Sequence edits in a minibinder modelled against a cytochrome b5 heme-binding domain

The target was a cytochrome b5 heme-binding domain-containing protein from Dinophyceae.

Target sequence: MSLSAEEVAKHASKTDCWVVVGEDVLDVTEFMEDHPGGSKAIMMFAGRDATEEFDMLHERKVIKKYGLDEGTVVLKGTFKK

Starting binder sequence: MTNKEVKKILQDAYDYALERLGEPTEELDVLKEVIDDISEDKEMGPFMFGYSAALGVARELIKKVNQ

All structures were computed models of the complex, and all binding outcomes were predicted from them rather than measured.

Candidate 1. With E43M+M48R+G56S, the predicted affinity for the target fell sharply. In the starting design, binder loop residue M48 lay against target F31, F54, H58, V62, I63 and Y66, binder E43 hydrogen-bonded to target Y66, and binder G56 grazed target F45 and E53. The candidate could not be placed reliably. Arginine may have suited that largely nonpolar patch poorly, but the edits were not separated. The starting design remained the current lead.

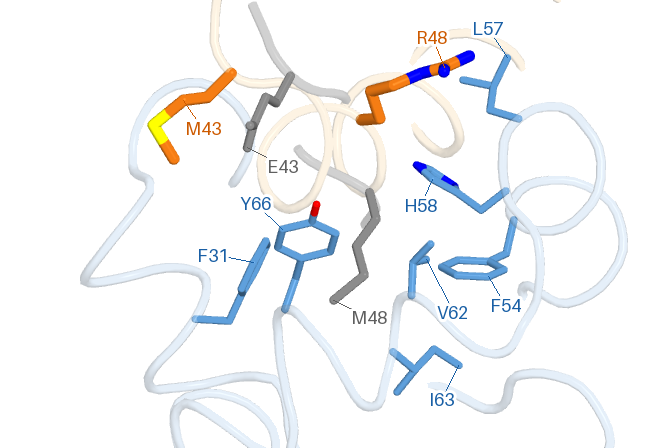
Binder edits M48R and E43M with target F31, F54, H58 and Y66, showing old side chains in gray, new ones in orange and target residues in blue. In every panel, a dashed line is a polar contact in that particular model; the discussion ignores those that don't recur across predictions.

Candidate 2. Carrying Y51F+S52D+E60D, the binder was predicted to attach far less firmly. All three positions lay in binder helix 3, where S52 had rested on target F54 and hydrogen-bonded to target H58, while Y51 and E60 made only glancing contact. No dependable binding geometry emerged, and the edits were dropped. Burying a charged aspartate beside an aromatic ring was one plausible cost.

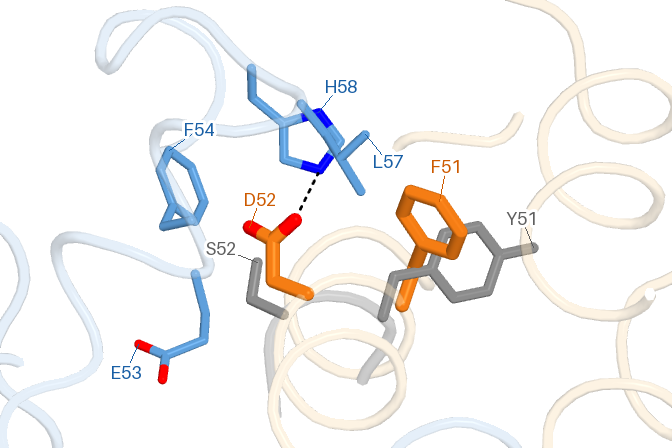
Binder edits S52D and Y51F with target E53, F54, L57 and H58.

Candidate 3. E33M+S52P+L55M produced much weaker predicted binding. E33, in binder helix 2, had formed a salt bridge with target K40, and binder L55 had leaned on target E53, M56 and L57. The modelled placement was again uncertain. Methionine could not preserve the salt bridge, and proline, lacking both serine's hydroxyl and a backbone NH, may have distorted helix 3. None of the edits was kept.

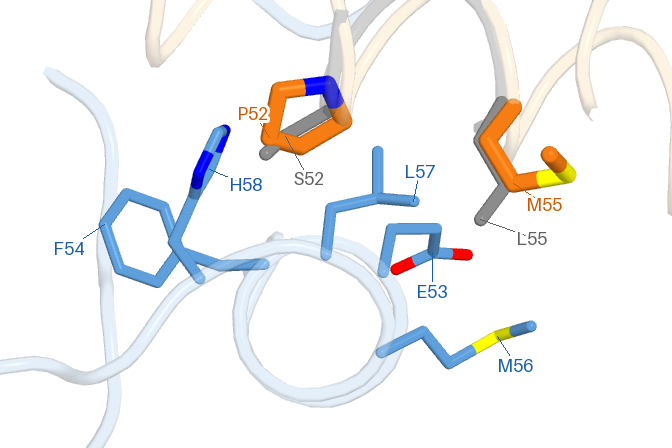
Binder edits S52P and L55M with target F54, M56, L57 and H58.

Candidate 4. Relative to the current lead, E60I seemed to leave predicted complex formation essentially unaffected. The glutamate in binder helix 3 had only brushed target R48, whereas isoleucine packed against target F45. The added nonpolar contact was perhaps too peripheral to matter, and the edit was not retained.

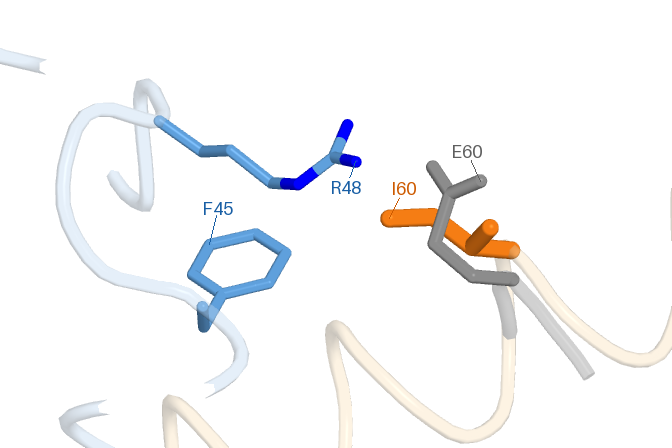
Binder edit E60I with target F45 and R48.

Candidate 5. With V57I, the computed affinity fell. The valine in binder helix 3 had rested on target M44. Isoleucine kept that contact and reached target A41, while binder R59 gained target M56. These additions did not explain the decline, although the extra carbon may have crowded a close fit between helices. Valine was retained.

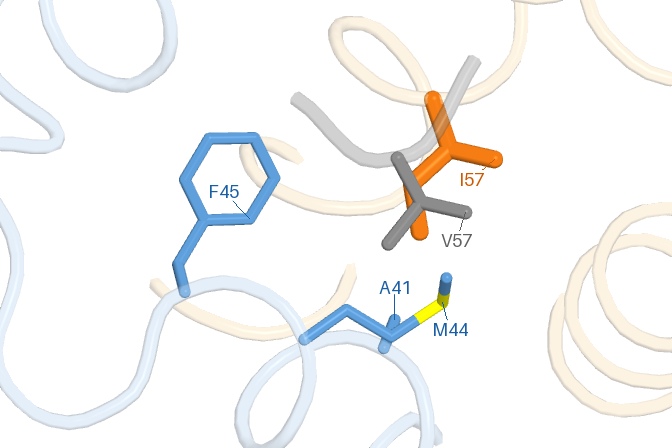
Binder edit V57I with target A41, M44 and F45.

Candidate 6. Carrying E26A+A54I, the binder was expected to hold the target much less firmly. E26, in binder helix 2, had lain against target M44, and A54, in helix 3, had just reached target A41. The model offered no trustworthy arrangement of the complex. Either the lost glutamate packing or a branched side chain in an alanine-sized space could have been responsible, and both edits were discarded.

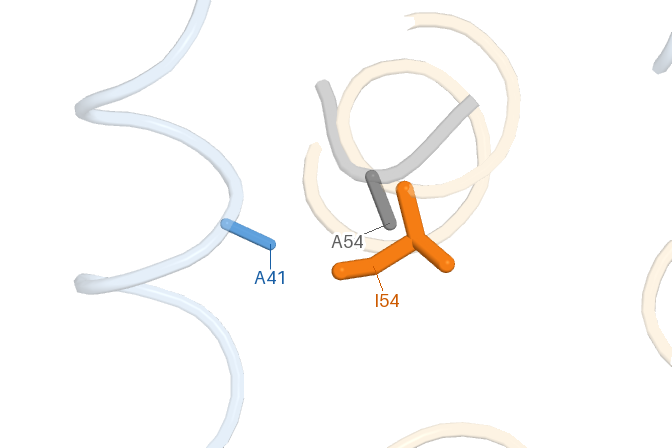
Binder edit A54I with target A41.

Candidate 7. D41R+A53M gave tighter predicted binding. Position 41, in binder helix 2, made no persistent target contact with either residue. In helix 3, A53 had touched target A41 and I42, and methionine extended this to target V19 and F45, suggesting that its flexible side chain filled a hydrophobic pocket. Binder E33 also gained a hydrogen bond to the target S39 backbone, while binder E43 lost its bond to target Y66. Both edits entered the current lead, their separate contributions unresolved by this comparison.

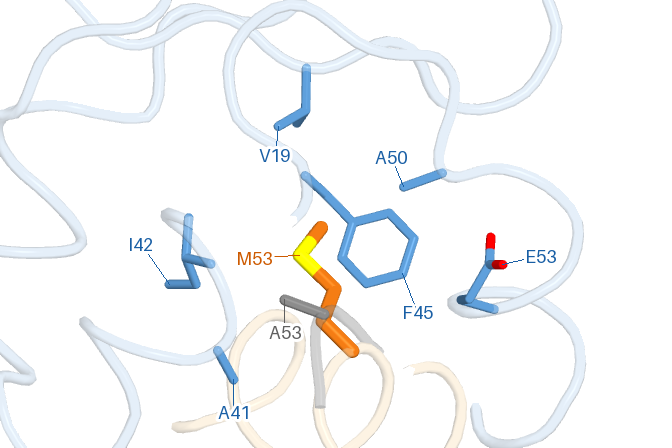
Binder edit A53M with target V19, A41, I42 and F45.

Candidate 8. Against the new lead, E33D+M48E appeared to disfavor complex formation in the model. Binder E33 had hydrogen-bonded to the backbone of target S39 and K40, but the shorter aspartate only packed on K40. Binder E48 stayed in contact with target H58 and gave up methionine's packing on target F31, F54, V62, I63 and Y66. Either loss could have contributed, and the pair was not adopted.

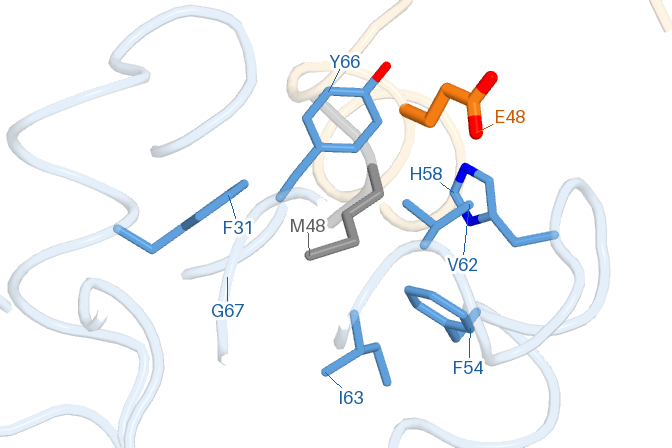
Binder edit M48E with target F31, F54, H58, V62, I63 and Y66.

Candidate 9. With M44Q, the predicted affinity rose. The binder's loop methionine had packed on target L57 and H58, whereas glutamine made no lasting contact. Nearby, binder F47 left target H35 for target F31 and F54, and binder M48 lost target F31. The benefit therefore seemed indirect, possibly arising from a loop rearrangement that seated F47 among aromatic partners. This candidate became the current lead.

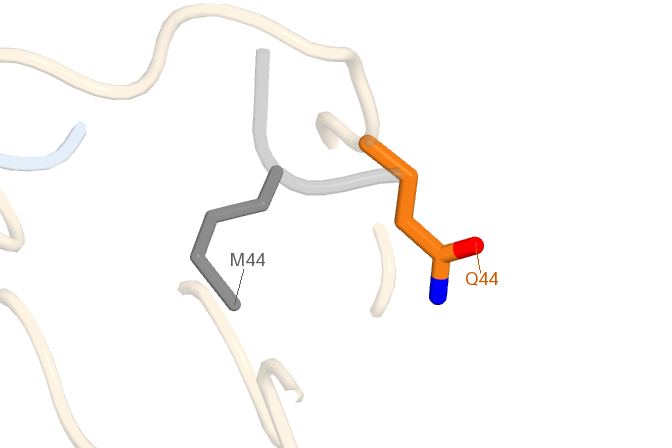
Binder edit M44Q, with the old binder laid onto the new pose and no target residue near enough to draw.

Candidate 10. Carrying E40D, the binder was predicted to attach less firmly. Neither residue at this helix 2 position engaged the target consistently, and a new contact between binder R59 and target M56 did not account for the result. Aspartate's lower helix propensity may have destabilized the binder. The edit was dropped.

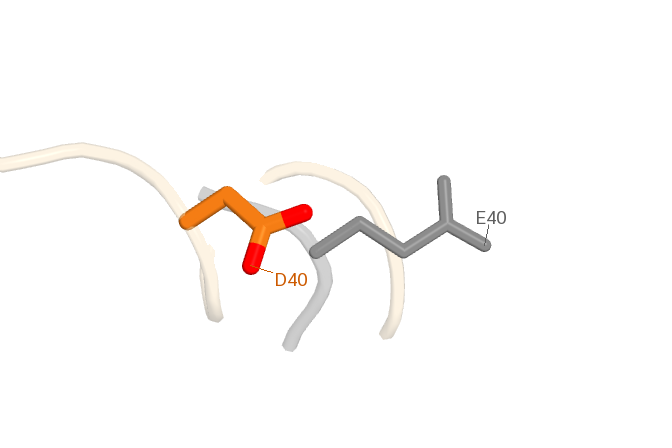
Binder edit E40D, with no target residue near enough to draw.

Candidate 11. M1L+E43S+G50Y produced far weaker computed binding. Binder residue 1 still touched target L57, and loop residue 43 remained out of steady contact. In binder helix 3, G50 had skimmed target G38, A41 and I42, whereas tyrosine packed on target F31, H35, G38 and I42 and hydrogen-bonded to the H35 backbone. Meanwhile, binder E33 lost its bonds to the target S39 and K40 backbone, and binder E26 left target M44. The ring may have displaced helix 2, though it was not tested alone. The current lead was unchanged.

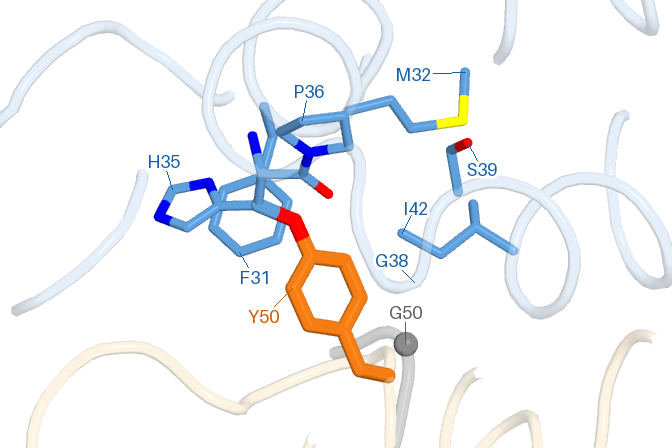
Binder edit G50Y with target F31, H35, G38 and I42.

Candidate 12. Compared with the current lead, E33D alone seemed to disfavor the predicted complex. Aspartate formed a salt bridge with target K40 but lost glutamate's hydrogen bonds to the backbone of target S39 and K40. Binder F47 also moved from target F31 and F54 back to H35. Glutamate's length was probably needed to reach the backbone at the start of that target helix, which charge pairing did not replace. E33 was kept.

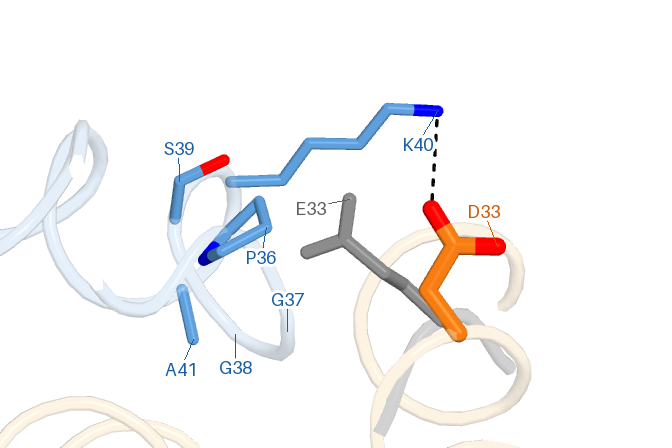
Binder edit E33D with target G37, S39 and K40.

Candidate 13. With E33D+I38M, the modelled affinity fell steeply. Binder D33 again traded the backbone bonds for a salt bridge with target K40, binder F47 left target F31 and F54, and binder D37 lost target G37. Position 38, in binder helix 2, had no stable target contact before or after. The larger decline than with E33D alone suggested an indirect cost of I38M in this setting, and neither edit was retained.

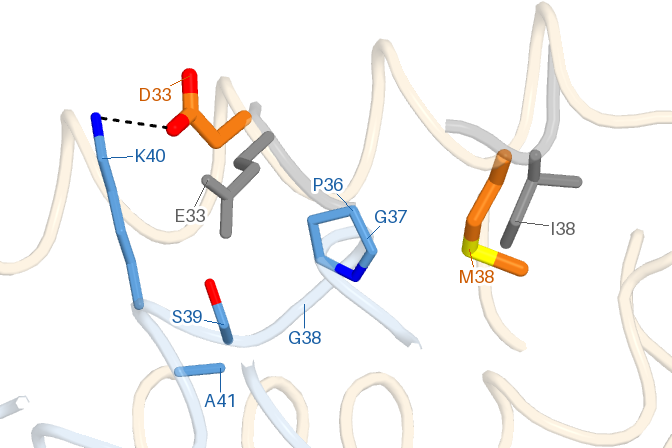
Binder edits E33D and I38M with target G37, S39 and K40.

Candidate 14. Carrying I38M+Q44M, the binder was expected to attach less firmly. Binder M38 stayed clear of the target, and the restored loop methionine packed on target L57. Binder M48 regained target F31, while binder F47 lost target F31, F54 and V62. This largely reversed the rearrangement in candidate 9 and hinted that F47 and M48 competed for one patch. The pair was set aside.

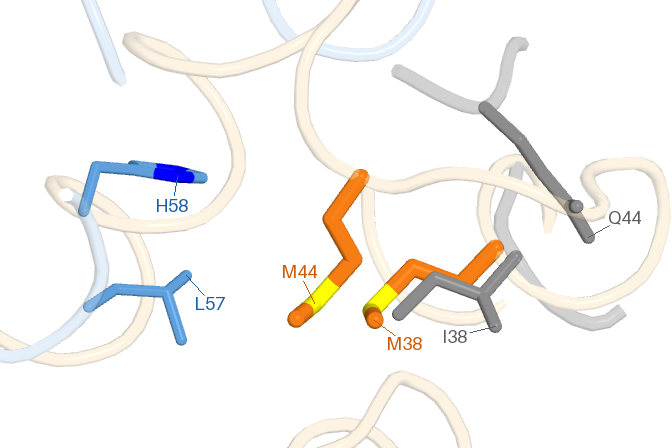
Binder edits Q44M and I38M with target L57 and H58, the old binder laid onto the new pose.

Candidate 15. M53A resulted in much weaker predicted binding. In the current lead, binder M53 contacted target A41, I42, F45, A50, E53 and F54, whereas alanine reached only A41, I42 and F45. Binder S52 also lost its hydrogen bond to the target F54 backbone. This isolated reversal supported methionine as a pocket-filling anchor and a likely source of the gain in candidate 7. M53 was kept.

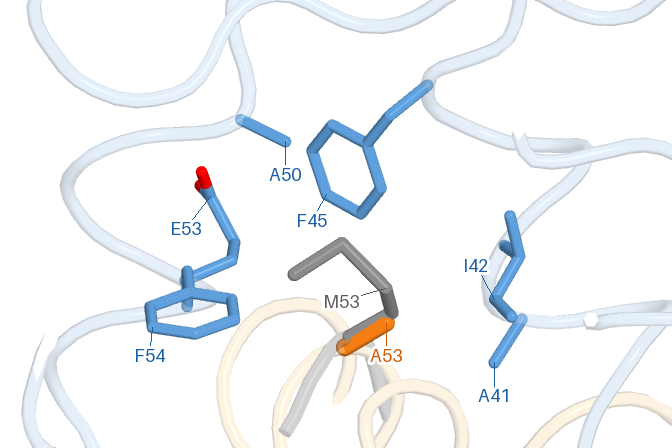
Binder edit M53A with target A41, I42, F45, A50, E53 and F54.

Candidate 16. Relative to the current lead, I38M+Q44M+M48E seemed to favor complex formation in the prediction. Binder M38 made no steady contact, binder M44 packed on target L57, and binder E48 preserved the backbone hydrogen bond to target H58. Binder V6 lost target L57, and binder E33 lost its bond to target S39 but kept that to K40. Only M48E distinguished this candidate from candidate 14, so it was beneficial in this background, possibly because glutamate left the aromatic patch to binder F47. Its poorer showing in candidate 8 may have reflected the accompanying E33D. All three edits were carried forward.

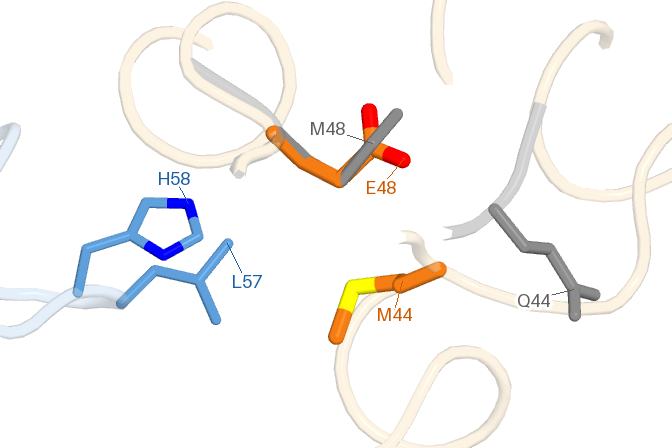
Binder edits M48E and Q44M with target L57 and H58.

Candidate 16 was the best design overall, with a confidently modelled interface and far stronger predicted binding than the starting design. Its net edits were I38M+D41R+M48E+A53M.

Final binder sequence: MTNKEVKKILQDAYDYALERLGEPTEELDVLKEVIDDMSERKEMGPFEFGYSMALGVARELIKKVNQ

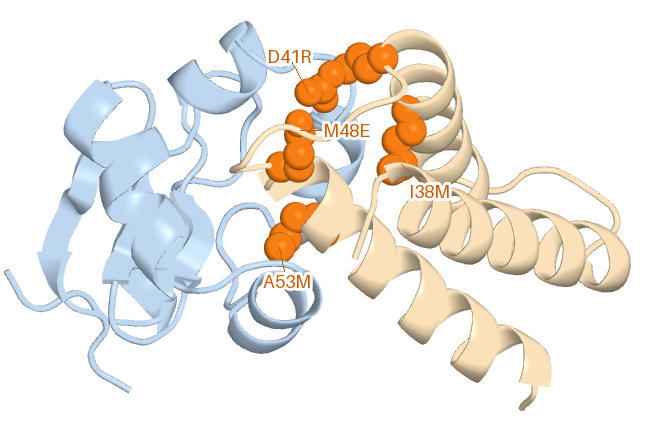
The whole final complex, with the target in pale blue, the binder in pale orange and side chains that differ from the start as orange spheres.

The predictions favored a hydrophobic core built from binder helix 3 and the preceding loop. Its best-supported anchor was a long, flexible methionine at binder position 53, among target A41, I42, F45 and F54. Aromatic binder residues lay alongside, with F49 against target V19, V28, F31, I42 and F54, and F47 against target F31, F54, V62 and Y66, although neither was edited. A polar residue at binder position 44 or a glutamate at 48 accompanied that placement of F47.

Around this core, the models favored glutamate at binder position 33, long enough to reach the target K40 backbone, and valine at 57 against target M44. The final binder also used S52 to hydrogen-bond to the backbone of target E53 and F54, and R59 to pair with target E52 and E53. The predictions argued against shortening binder E33, E40 or M53 and against enlarging V57. Bulk at binder positions 50 or 54, arginine at 48, and aspartate or proline at 52 also appeared risky, though these were tested only in combinations.